# Editing an antibody against a Nocardia DUF6968 protein

The surface this binder covers runs along an exposed, partly acidic strand and over the end of a neighbouring helix and the loop after it. The target is a DUF6968 domain-containing protein from Nocardia, possibly just one domain of it. All structures and binding changes here are computed, and none is confirmed by measurement.

Target sequence: MPITWELGEPIAVRTLHRGEEAVTVEIGRPRPYMESEDFFCPFRIKGTELLDEGYTVGVDSVQALTLTLARIGDVLAASGDGYTYLGGEDLGFPRSSG

Starting antibody Fv: VH: QVQLVQSGAEVKKPGSSVKVSCKASGGGSSIPNLSWVRQAPGQGLEWMGWINTNSGETNYAQKFQGRVIITADESSNTAYMELNSLKSEDTAVYYCAKTPGYFVDAGHFYTYSWRNIWGQGTMVTVSS VL: DIVLTQTPLSLPVSLGDQASISCRSSQSLDDEYGNNGLHWYLQKPGQSPKLLIYKVSNRYSGVPDRFSGSGSGTDFTLKISRVEAEDLGVYFCSQYLPGSPPTFGAGTKLELK

This is the structural model for those sequences.
């Protein structure tokens, strides 16, 4: 079930490119998820306009962060946008399948 | 930026099938998750279904359940939409598209995407 | 499914006119943080739809500032401050609310008088 959330001040940021356009990946602080003992970790991917945003849920703040990093990797790959990081195709995010 | 290039126009007889292709080019090495949308002449847009190209999971509009098959071939960066048991009412332009929307994997992932990329459209005419 | 009702279905204008198109939804599209909402497309003859406005009021890249969107809940409006020839075509509202299939309004044809 989706929740209301804000990104807050990013705890981590990475700048990618698709062609000449700078695209910023922002990761928010993991926070308690609803009234459970779980955590969610929000993210946002934005170029000239907002491209993707979301969150993952984990059993603690570490798992939520780890799952969000993998989710970002998956979202970028599924976009088909041809992102580069530091001029290369390896964007440095983990993937859920690897 | 990714471009979606579709196969050419087709003329089909009632009762037959059509398979429209949608090739992703100009981006990364994988095809994006895609929807298929059609538009009958002079009519509005109608969502047919969607595929998650990583998992192969599909979701079809109730109207097309049982007649539509959406697939993807990662080796060729191509997605396909097959529509069976064609009727004259199926005459339309068929689009593949990456539209704004919401994607949920099983479990606890929640993602909104605001990308908007459409193929050029494929006219399918069903007539005797 | 969420039904989107557009009015008017045809909107004759002269170049330079203001234009206003309404879209009403069968249920609220509000999201406190803008994760869903109403979107607007323009389709010119022989072309695929082009995104103009996402999340009610945000102009997509390259869309002129004469286009603006507004609304909340179930009632939404697209405005064009000065219609130009390149603005003619069919305007659709759409929604992509989680848990529902995407749906589109029937369209509003913006055409010359």
């Amino acid at each position: 079930m989706p929740i209301t959330w804000e990104l807050g001040e990013p705890i981590a940021v990475r700048t990618l490119h698709r062609g000449e356009e700078a695209v910023t990946v922002e990761i928010g602080r993991p926070r308690p998820y609803m009234e459970s003992e779980d955590f969610f970790c929000p993210f946002r991917i934005k170029g000239t306009e907002l491209l993707d945003e979301g969150y993952t849920v984990g059993v603690d703040s570490v798992q939520a962060l780890t799952l969000t990093l993998a989710r970002i990797g998956d979202v970028l790959a599924a976009s088909g946008d041809g992102y580069t990081y530091l001029g290369g195709e390896d964007l440095g995010f983990p993937r859920s399948s690897g | 930026q990714v471009q979606l290039v579709q196969s050419g126009a087709e003329v089909k007889k009632p009762g037959s099938s059509v398979k429209v292709s949608c090739k992703a080019s100009g981006g990364g090495s994988s095809i994006p998750n895609l929807s298929w949308v059609r538009q009958a002449p002079g009519q509005g847009l109608e969502w047919m279904g969607w595929i998650n190209t990583n998992s192969g999971e599909t979701n079809y509009a109730q109207k097309f359940q049982g007649r539509v098959i959406i697939t993807a071939d990662e080796s060729s960066n191509t997605a396909y939409m097959e529509l069976n048991s064609l009727k004259s009412e199926d005459t339309a332009v068929y689009y593949c598209a990456k539209t704004p929307g919401y994607f949920v994997d099983a479990g606890h992932f929640y993602t909104y995407s605001w990308r908007n990329i459409w193929g050029q459209g494929t006219m399918v005419t069903v007539s005797s | 499914d969420i039904v989107l009702t557009q009015t008017p279905l045809s909107l004759p204008v002269s170049l330079g006119d203001q234009a206003s198109i309404s879209c009403r939804s069968s249920q609220s599209l509000d999201d406190e943080y803008g994760n869903n909402g109403l979107h607007w497309y323009l389709q010119k003859p022989g072309q695929s739809p082009k995104l103009l406005i996402y999340k009610v009021s945000n102009r997509y890249s390259g869309v002129p500032d004469r286009f603006s969107g507004s609304g909340s809940g179930t009632d939404f409006t697209l405005k064009i401050s000065r219609v130009e020839a390149e603005d003619l075509g069919v305007y659709f509202c759409s929604q992509y609310l989680p848990g529902s299939p995407p749906t589109f309004g029937a369209g509003t044809k913006l055409e010359l008088k």

HC and LC mark the binder's heavy and light chains, each numbered sequentially. At the start, HC residues 108 to 115, in the CDR-H3 loop, lie along target L51 to V57 and pair with that strand through backbone hydrogen bonds. CDR-H1 meets the helix end near target A77, while the LC touches target W5, E49 and E53. Each round is compared with the running best, initially this design.

## What comes of HC I to R at position 31 with HC R to Q at position 115?

The pair is predicted to be harmful. HC I31 has no steady contact, but HC R115 forms salt bridges with target D52 and D81, hydrogen-bonds to Y83 and packs against L51 and S79. Neutral glutamine cannot form salt bridges, which may matter, though the variant has no reliable pose to inspect.

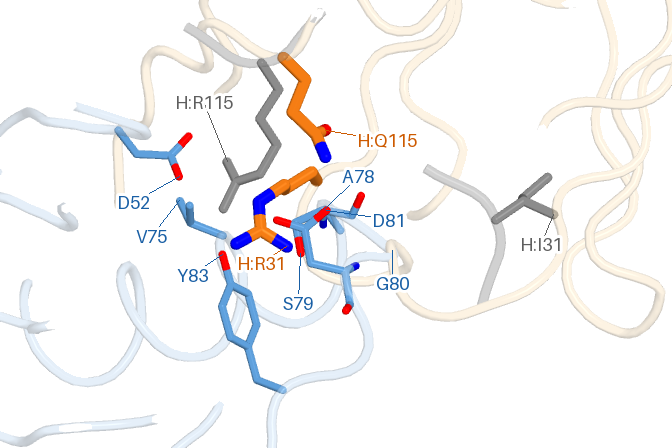
HC R to Q at position 115 and I to R at position 31, overlaid on the earlier pose, with old side chains gray, new ones orange and target residues, including D52, S79 and D81, blue. The close-ups each come from a single predicted structure, whose polar contacts are dashed; the text goes by what most predictions agree on, which may be fewer bonds.

## How does HC P to R at position 32 fare with HC R to N at position 115?

Together they are predicted to be harmful, and the pose becomes uncertain. HC P32 only grazes target A78 to G80. Asparagine at 115 is short and uncharged, so it probably cannot span target D52 and D81, but losing the rigid proline could also contribute.

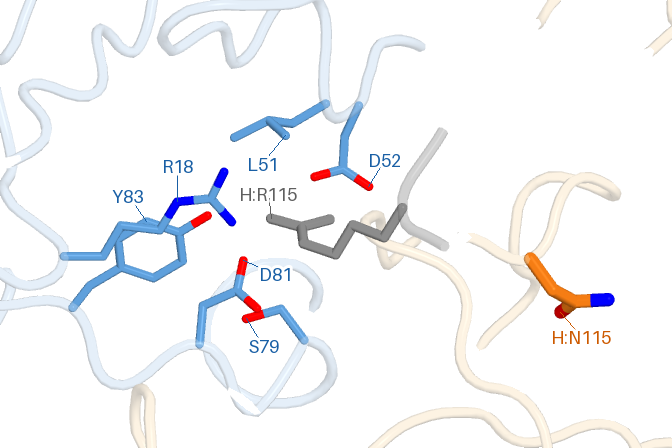
HC R to N at position 115, overlaid on the earlier pose near target D52 and D81.

## What about HC Y to L at position 110 with HC R to D at position 115?

The prediction is harmful, with no dependable pose. HC Y110 rests against target P2 and Y55 and shares a backbone hydrogen bond with Y55. Aspartate at 115 would bring negative charge between two target aspartates, a plausible source of repulsion, though this round cannot separate the edits.

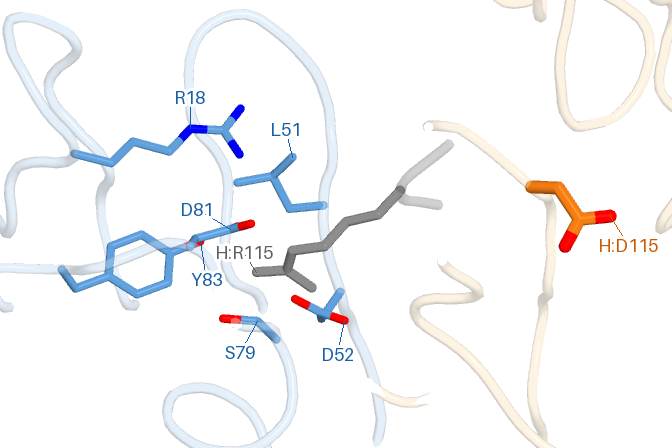
HC R to D at position 115, overlaid on the earlier pose near target D52 and D81.

## What follows from HC S to R at position 30 and HC R to G at position 115?

These edits are predicted to be harmful. HC S30 hydrogen-bonds to the backbone of target A77, a job suited to a small hydroxyl, and glycine at 115 leaves no side chain for salt bridges. Without a trustworthy pose, either edit could be responsible.

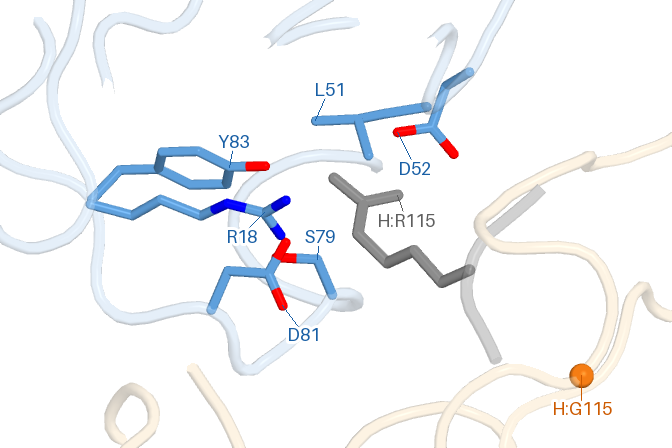
HC R to G at position 115, overlaid on the earlier pose near target D52, D81 and Y83.

## How do HC Y to R at position 110 and LC E to Y at position 32 work out?

The combination is predicted to be harmful, and its placement is unclear. LC E32 only brushes target T4. The HC edit puts a flexible, charged side chain where a ring lies against target P2 and Y55, possibly a poor match for those largely nonpolar neighbours.

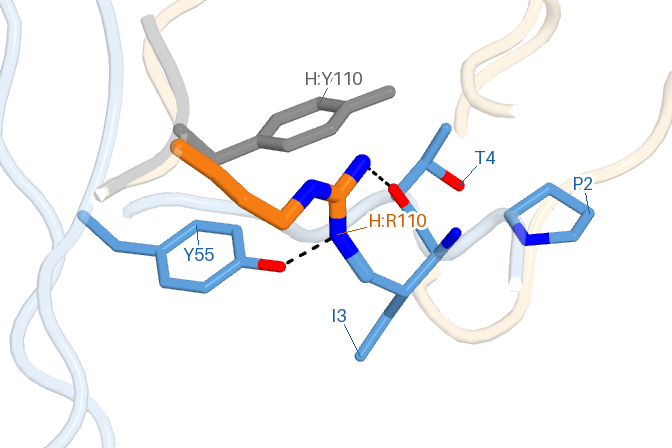
HC Y to R at position 110, beside target P2, I3, T4 and Y55.

## What happens with HC Y to F at position 112 and LC Y to F at position 60?

The swaps are predicted to be harmless but bring no clear gain, so the starting design remains the running best. HC F112 keeps the backbone hydrogen bond with target E53, and LC F60 still leans on target E49. Neither contact needs the tyrosine hydroxyl, which likely explains the tolerance.

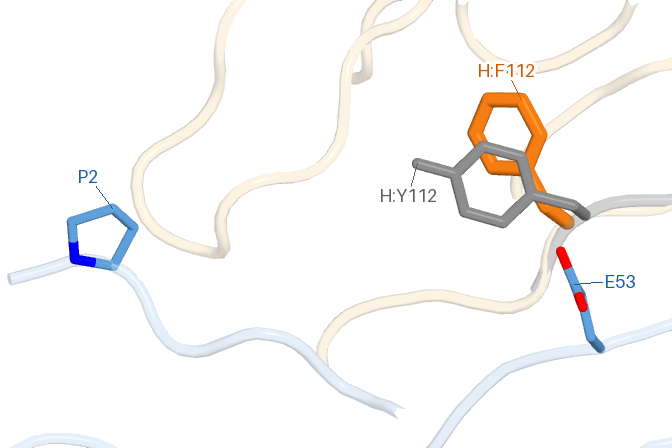
HC Y to F at position 112, beside target P2 and E53.

## Where do HC N to Y at position 54 and HC D to S at position 105 lead?

They are predicted to be helpful, and both enter the running best. In CDR-H2, HC N54 only skims target A78 and R95, whereas tyrosine packs against R95, as flat rings often do with arginine. HC P32 also settles against target S79. Position 105 makes no steady contact either way, but removing an acid near an acidic target might share the credit.

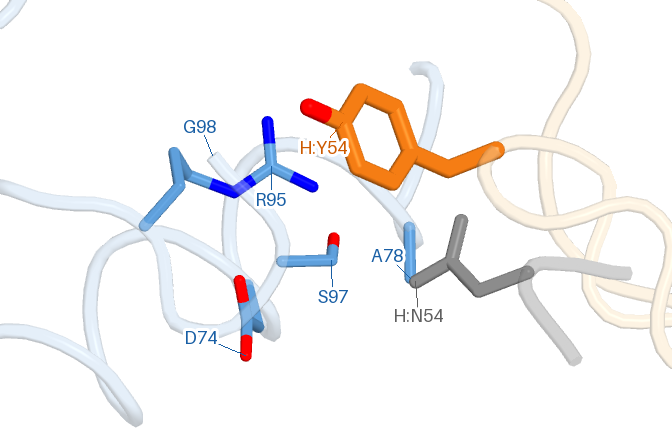
HC N to Y at position 54, beside target D74, A78 and R95.

## What does HC G to Y at position 28 do?

It is predicted to be harmful. The glycine shares a backbone hydrogen bond with target G80, and tyrosine trades this for packing against G80 and D81. HC P32 and N33 also lose contacts with target S79 and A78. Despite new contacts elsewhere, the bulky ring may unseat CDR-H1.

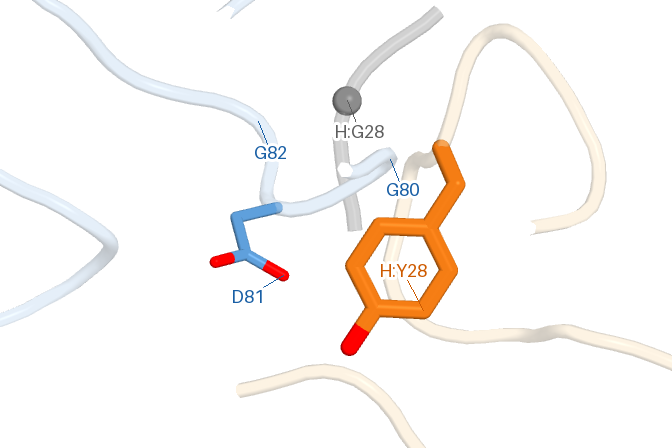
HC G to Y at position 28, beside target G80, D81 and G82.

## What is the effect of HC R to S at position 115 alone?

It is predicted to be severely harmful, and no reliable pose remains. Serine has neither the charge nor the reach to replace arginine's salt bridges with target D52 and D81. This single edit suggests that losing HC R115 could by itself explain the earlier rounds that replaced it, even though it sits near the like-charged target R18.

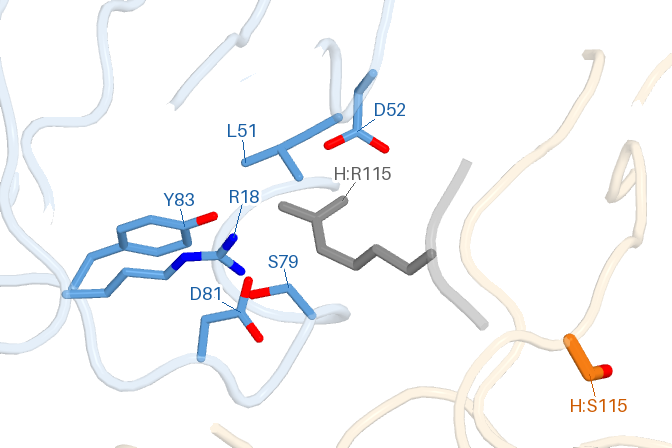
HC R to S at position 115, overlaid on the earlier pose near target R18, D52 and D81.

## How does HC Y to I at position 112 combine with HC R to K at position 115?

The result is predicted to be very harmful, with an uncertain pose. Lysine keeps the charge but lacks arginine's broad, forked tip, which may be needed to engage both target aspartates. Isoleucine also replaces the ring at the residue paired with target E53, so lysine cannot take the blame alone.

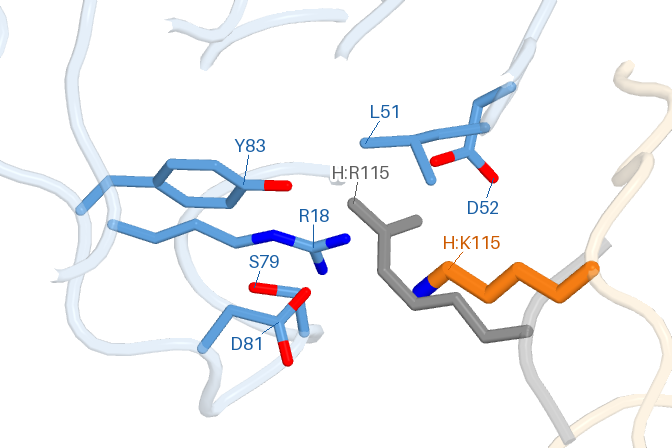
HC R to K at position 115, beside target D52, D81 and Y83.

## What does HC Y to R at position 110 do by itself?

It is predicted to be strongly harmful. The tyrosine packs against target Y55 and pairs with its backbone, while the arginine variant cannot be placed with confidence. A charge seems unwelcome here, and this edit may be enough to explain the earlier result with LC Y32.

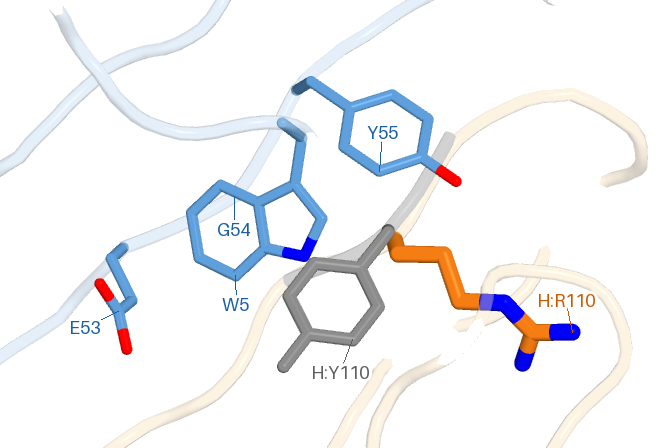
HC Y to R at position 110, beside target W5, E53 and Y55.

## And HC Y to L at position 110 by itself?

This edit is predicted to be helpful and joins the running best. Leucine keeps both the backbone bond and the packing with target Y55, and adds packing against W5. HC W114 gains a hydrogen bond to target E53, although CDR-H1 loses contacts at A78 and S79. A compact hydrophobic side chain appears to suit these aromatic neighbours, pointing to HC D115 as the problem when leucine was tried earlier.

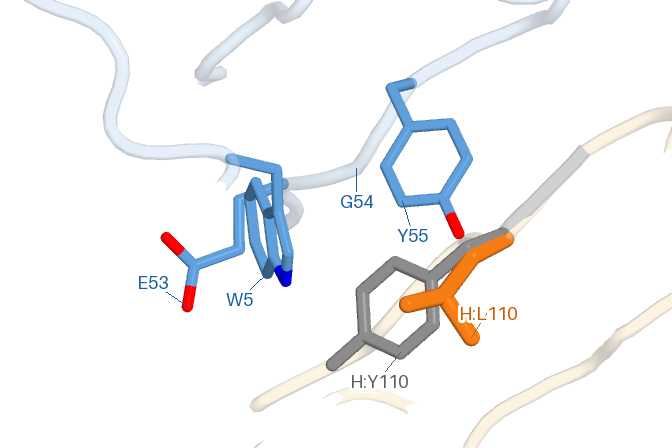
HC Y to L at position 110, beside target W5 and Y55.

## What comes of HC Y to W at position 112?

The edit is predicted to be harmless, with no clear benefit, and is not kept. Tryptophan preserves the backbone bond with target E53 but loses tyrosine's packing against W5 and E53, and HC L110 also leaves W5. As with phenylalanine, the backbone pairing seems to matter more than the choice of ring.

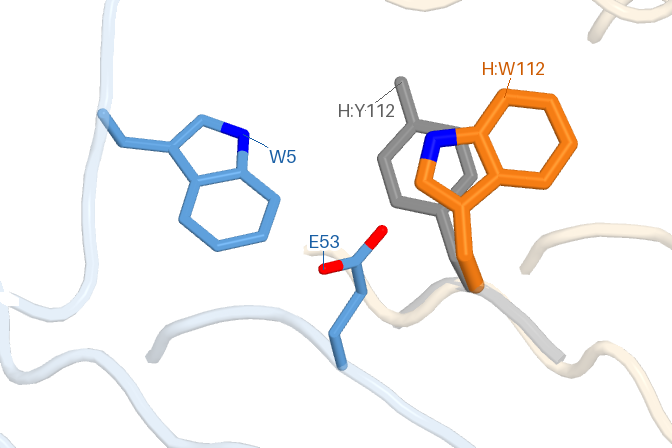
HC Y to W at position 112, beside target W5 and E53.

## How do HC H to S at position 108 and HC T to Y at position 111 fare?

The prediction is very harmful, and the pose is unresolved. HC H108 pairs with the backbone of target V57, while HC T111 lightly touches target F43, E53, G54, R71 and V75. Tyrosine may be too large for that enclosed spot, though the histidine's replacement could matter too.

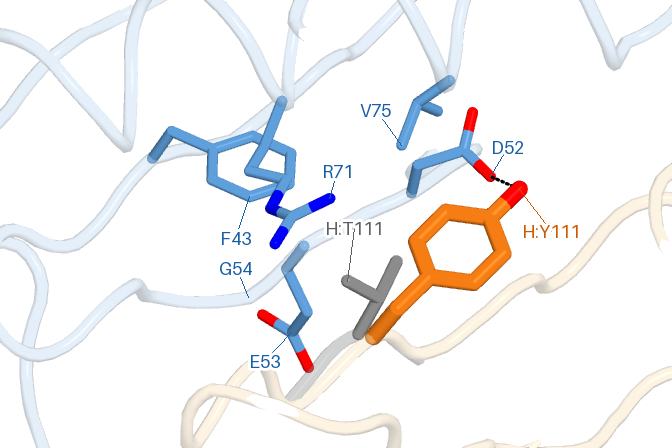
HC T to Y at position 111, among target F43, G54, R71 and V75.

## What about HC G to S at position 28 with HC W to Y at position 114?

Both carry forward, as the pair is predicted to be helpful. Unlike tyrosine at 28, serine keeps the backbone bond with target G80, and it adds packing and another hydrogen bond to that residue's backbone. HC Y114 reproduces tryptophan's packing on target L50, L51 and E53 and its hydrogen bonds with L51 and E53. The new contacts suggest serine contributes, but neither edit is tested alone.

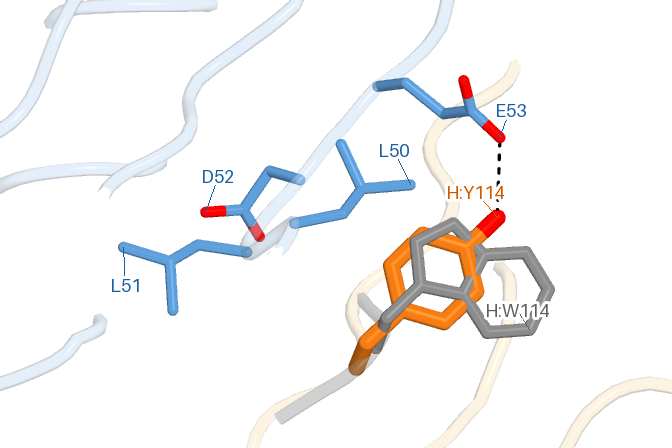
HC W to Y at position 114, beside target L50, L51 and E53.

## What follows from HC N to G at position 33 and HC G to V at position 107?

They are predicted to be severely harmful. HC G33 loses asparagine's backbone bond with target A78. HC G107 grazes target Y33 and V57, whereas valine grazes only Y33. Further along, HC Y112 loses its packing and HC S113 its hydrogen bond to target D52. Adding flexibility to one loop while restricting another may disturb the fit.

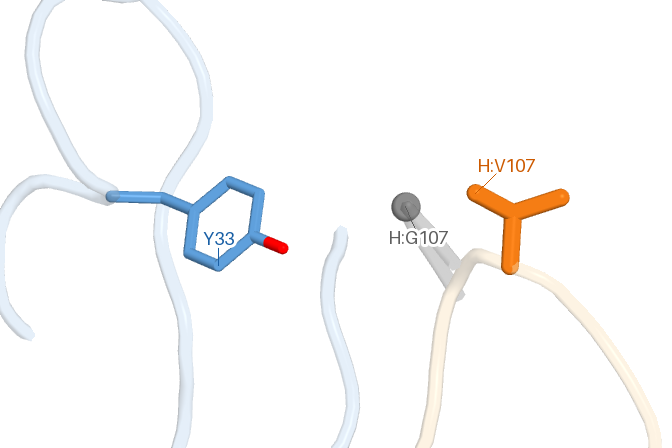
HC G to V at position 107, beside target Y33.

## What happens with HC S to F at position 29 and HC P to G at position 32?

The two are predicted to be helpful and become part of the running best. HC S29 has no steady contact, while phenylalanine packs against target D81. Glycine gives up proline's packing on target G80, but HC S30 and K98 gain hydrogen bonds to the backbone of target G80 and S79, respectively. A more flexible CDR-H1 may settle better here, although some nearby packing is lost.

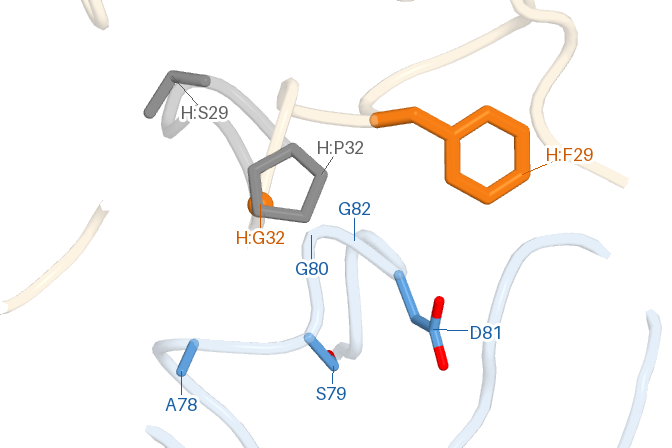
HC P to G at position 32 and S to F at position 29, beside target A78 to G82.

## Where do HC F to D at position 29 and HC S to T at position 113 lead?

The pair is predicted to be helpful and is kept. HC D29 loses phenylalanine's packing on target D81, and HC T113 only brushes target L51 and D52, giving up serine's hydrogen bond to D52. The backbone bond with target G80 shifts from HC S30 to S28. These contacts do not explain the gain, though threonine's preference for strands might play a part.

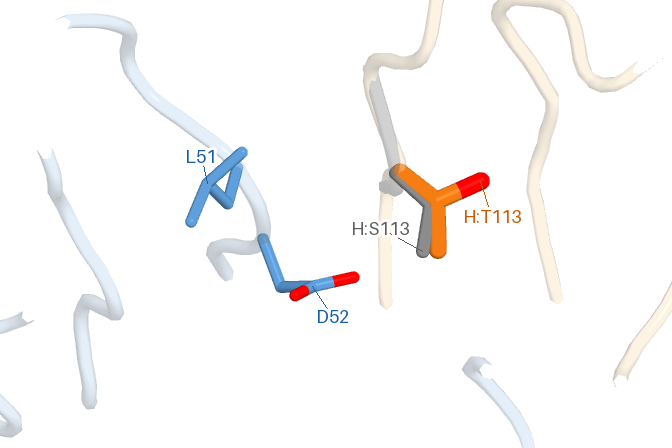
HC S to T at position 113, beside target L51 and D52.

## Which design comes out on top?

The last running best is the best overall, predicted to bind far better than the start and with a confidently modelled interface. It carries HC S28, D29, G32, Y54, S105, L110, T113 and Y114, with the LC unchanged.

Final sequence: VH: QVQLVQSGAEVKKPGSSVKVSCKASGGSDSIGNLSWVRQAPGQGLEWMGWINTYSGETNYAQKFQGRVIITADESSNTAYMELNSLKSEDTAVYYCAKTPGYFVSAGHFLTYTYRNIWGQGTMVTVSS VL: DIVLTQTPLSLPVSLGDQASISCRSSQSLDDEYGNNGLHWYLQKPGQSPKLLIYKVSNRYSGVPDRFSGSGSGTDFTLKISRVEAEDLGVYFCSQYLPGSPPTFGAGTKLELK

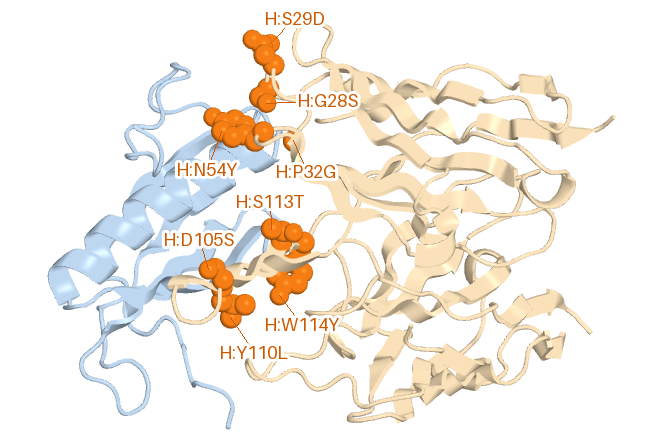
The final complex, with the target pale blue, the binder pale orange and side chains that differ from the start as orange spheres.

## What does this target want from a binder?

The predictions favor a CDR-H3 that pairs its backbone with target L51, E53, Y55 and V57, anchored by arginine at HC 115 between target D52 and D81. They favor leucine at HC 110 against target W5 and Y55, and accept several aromatic side chains at HC 112 and 114. HC F109 and T111 meet target R71, while LC K55 forms a salt bridge with target E53.

Around the helix end, the favored designs have small residues at HC 28 and 32, backbone bonds to target A78 and G80, and tyrosine at HC 54 against target R95, though these edits arrive in pairs.

The predictions argue most clearly against replacing HC R115, putting arginine at HC 110 or placing a bulky ring at HC 28. With less certainty, they also discourage enlarging HC 107 or 111 and replacing HC N33 or H108.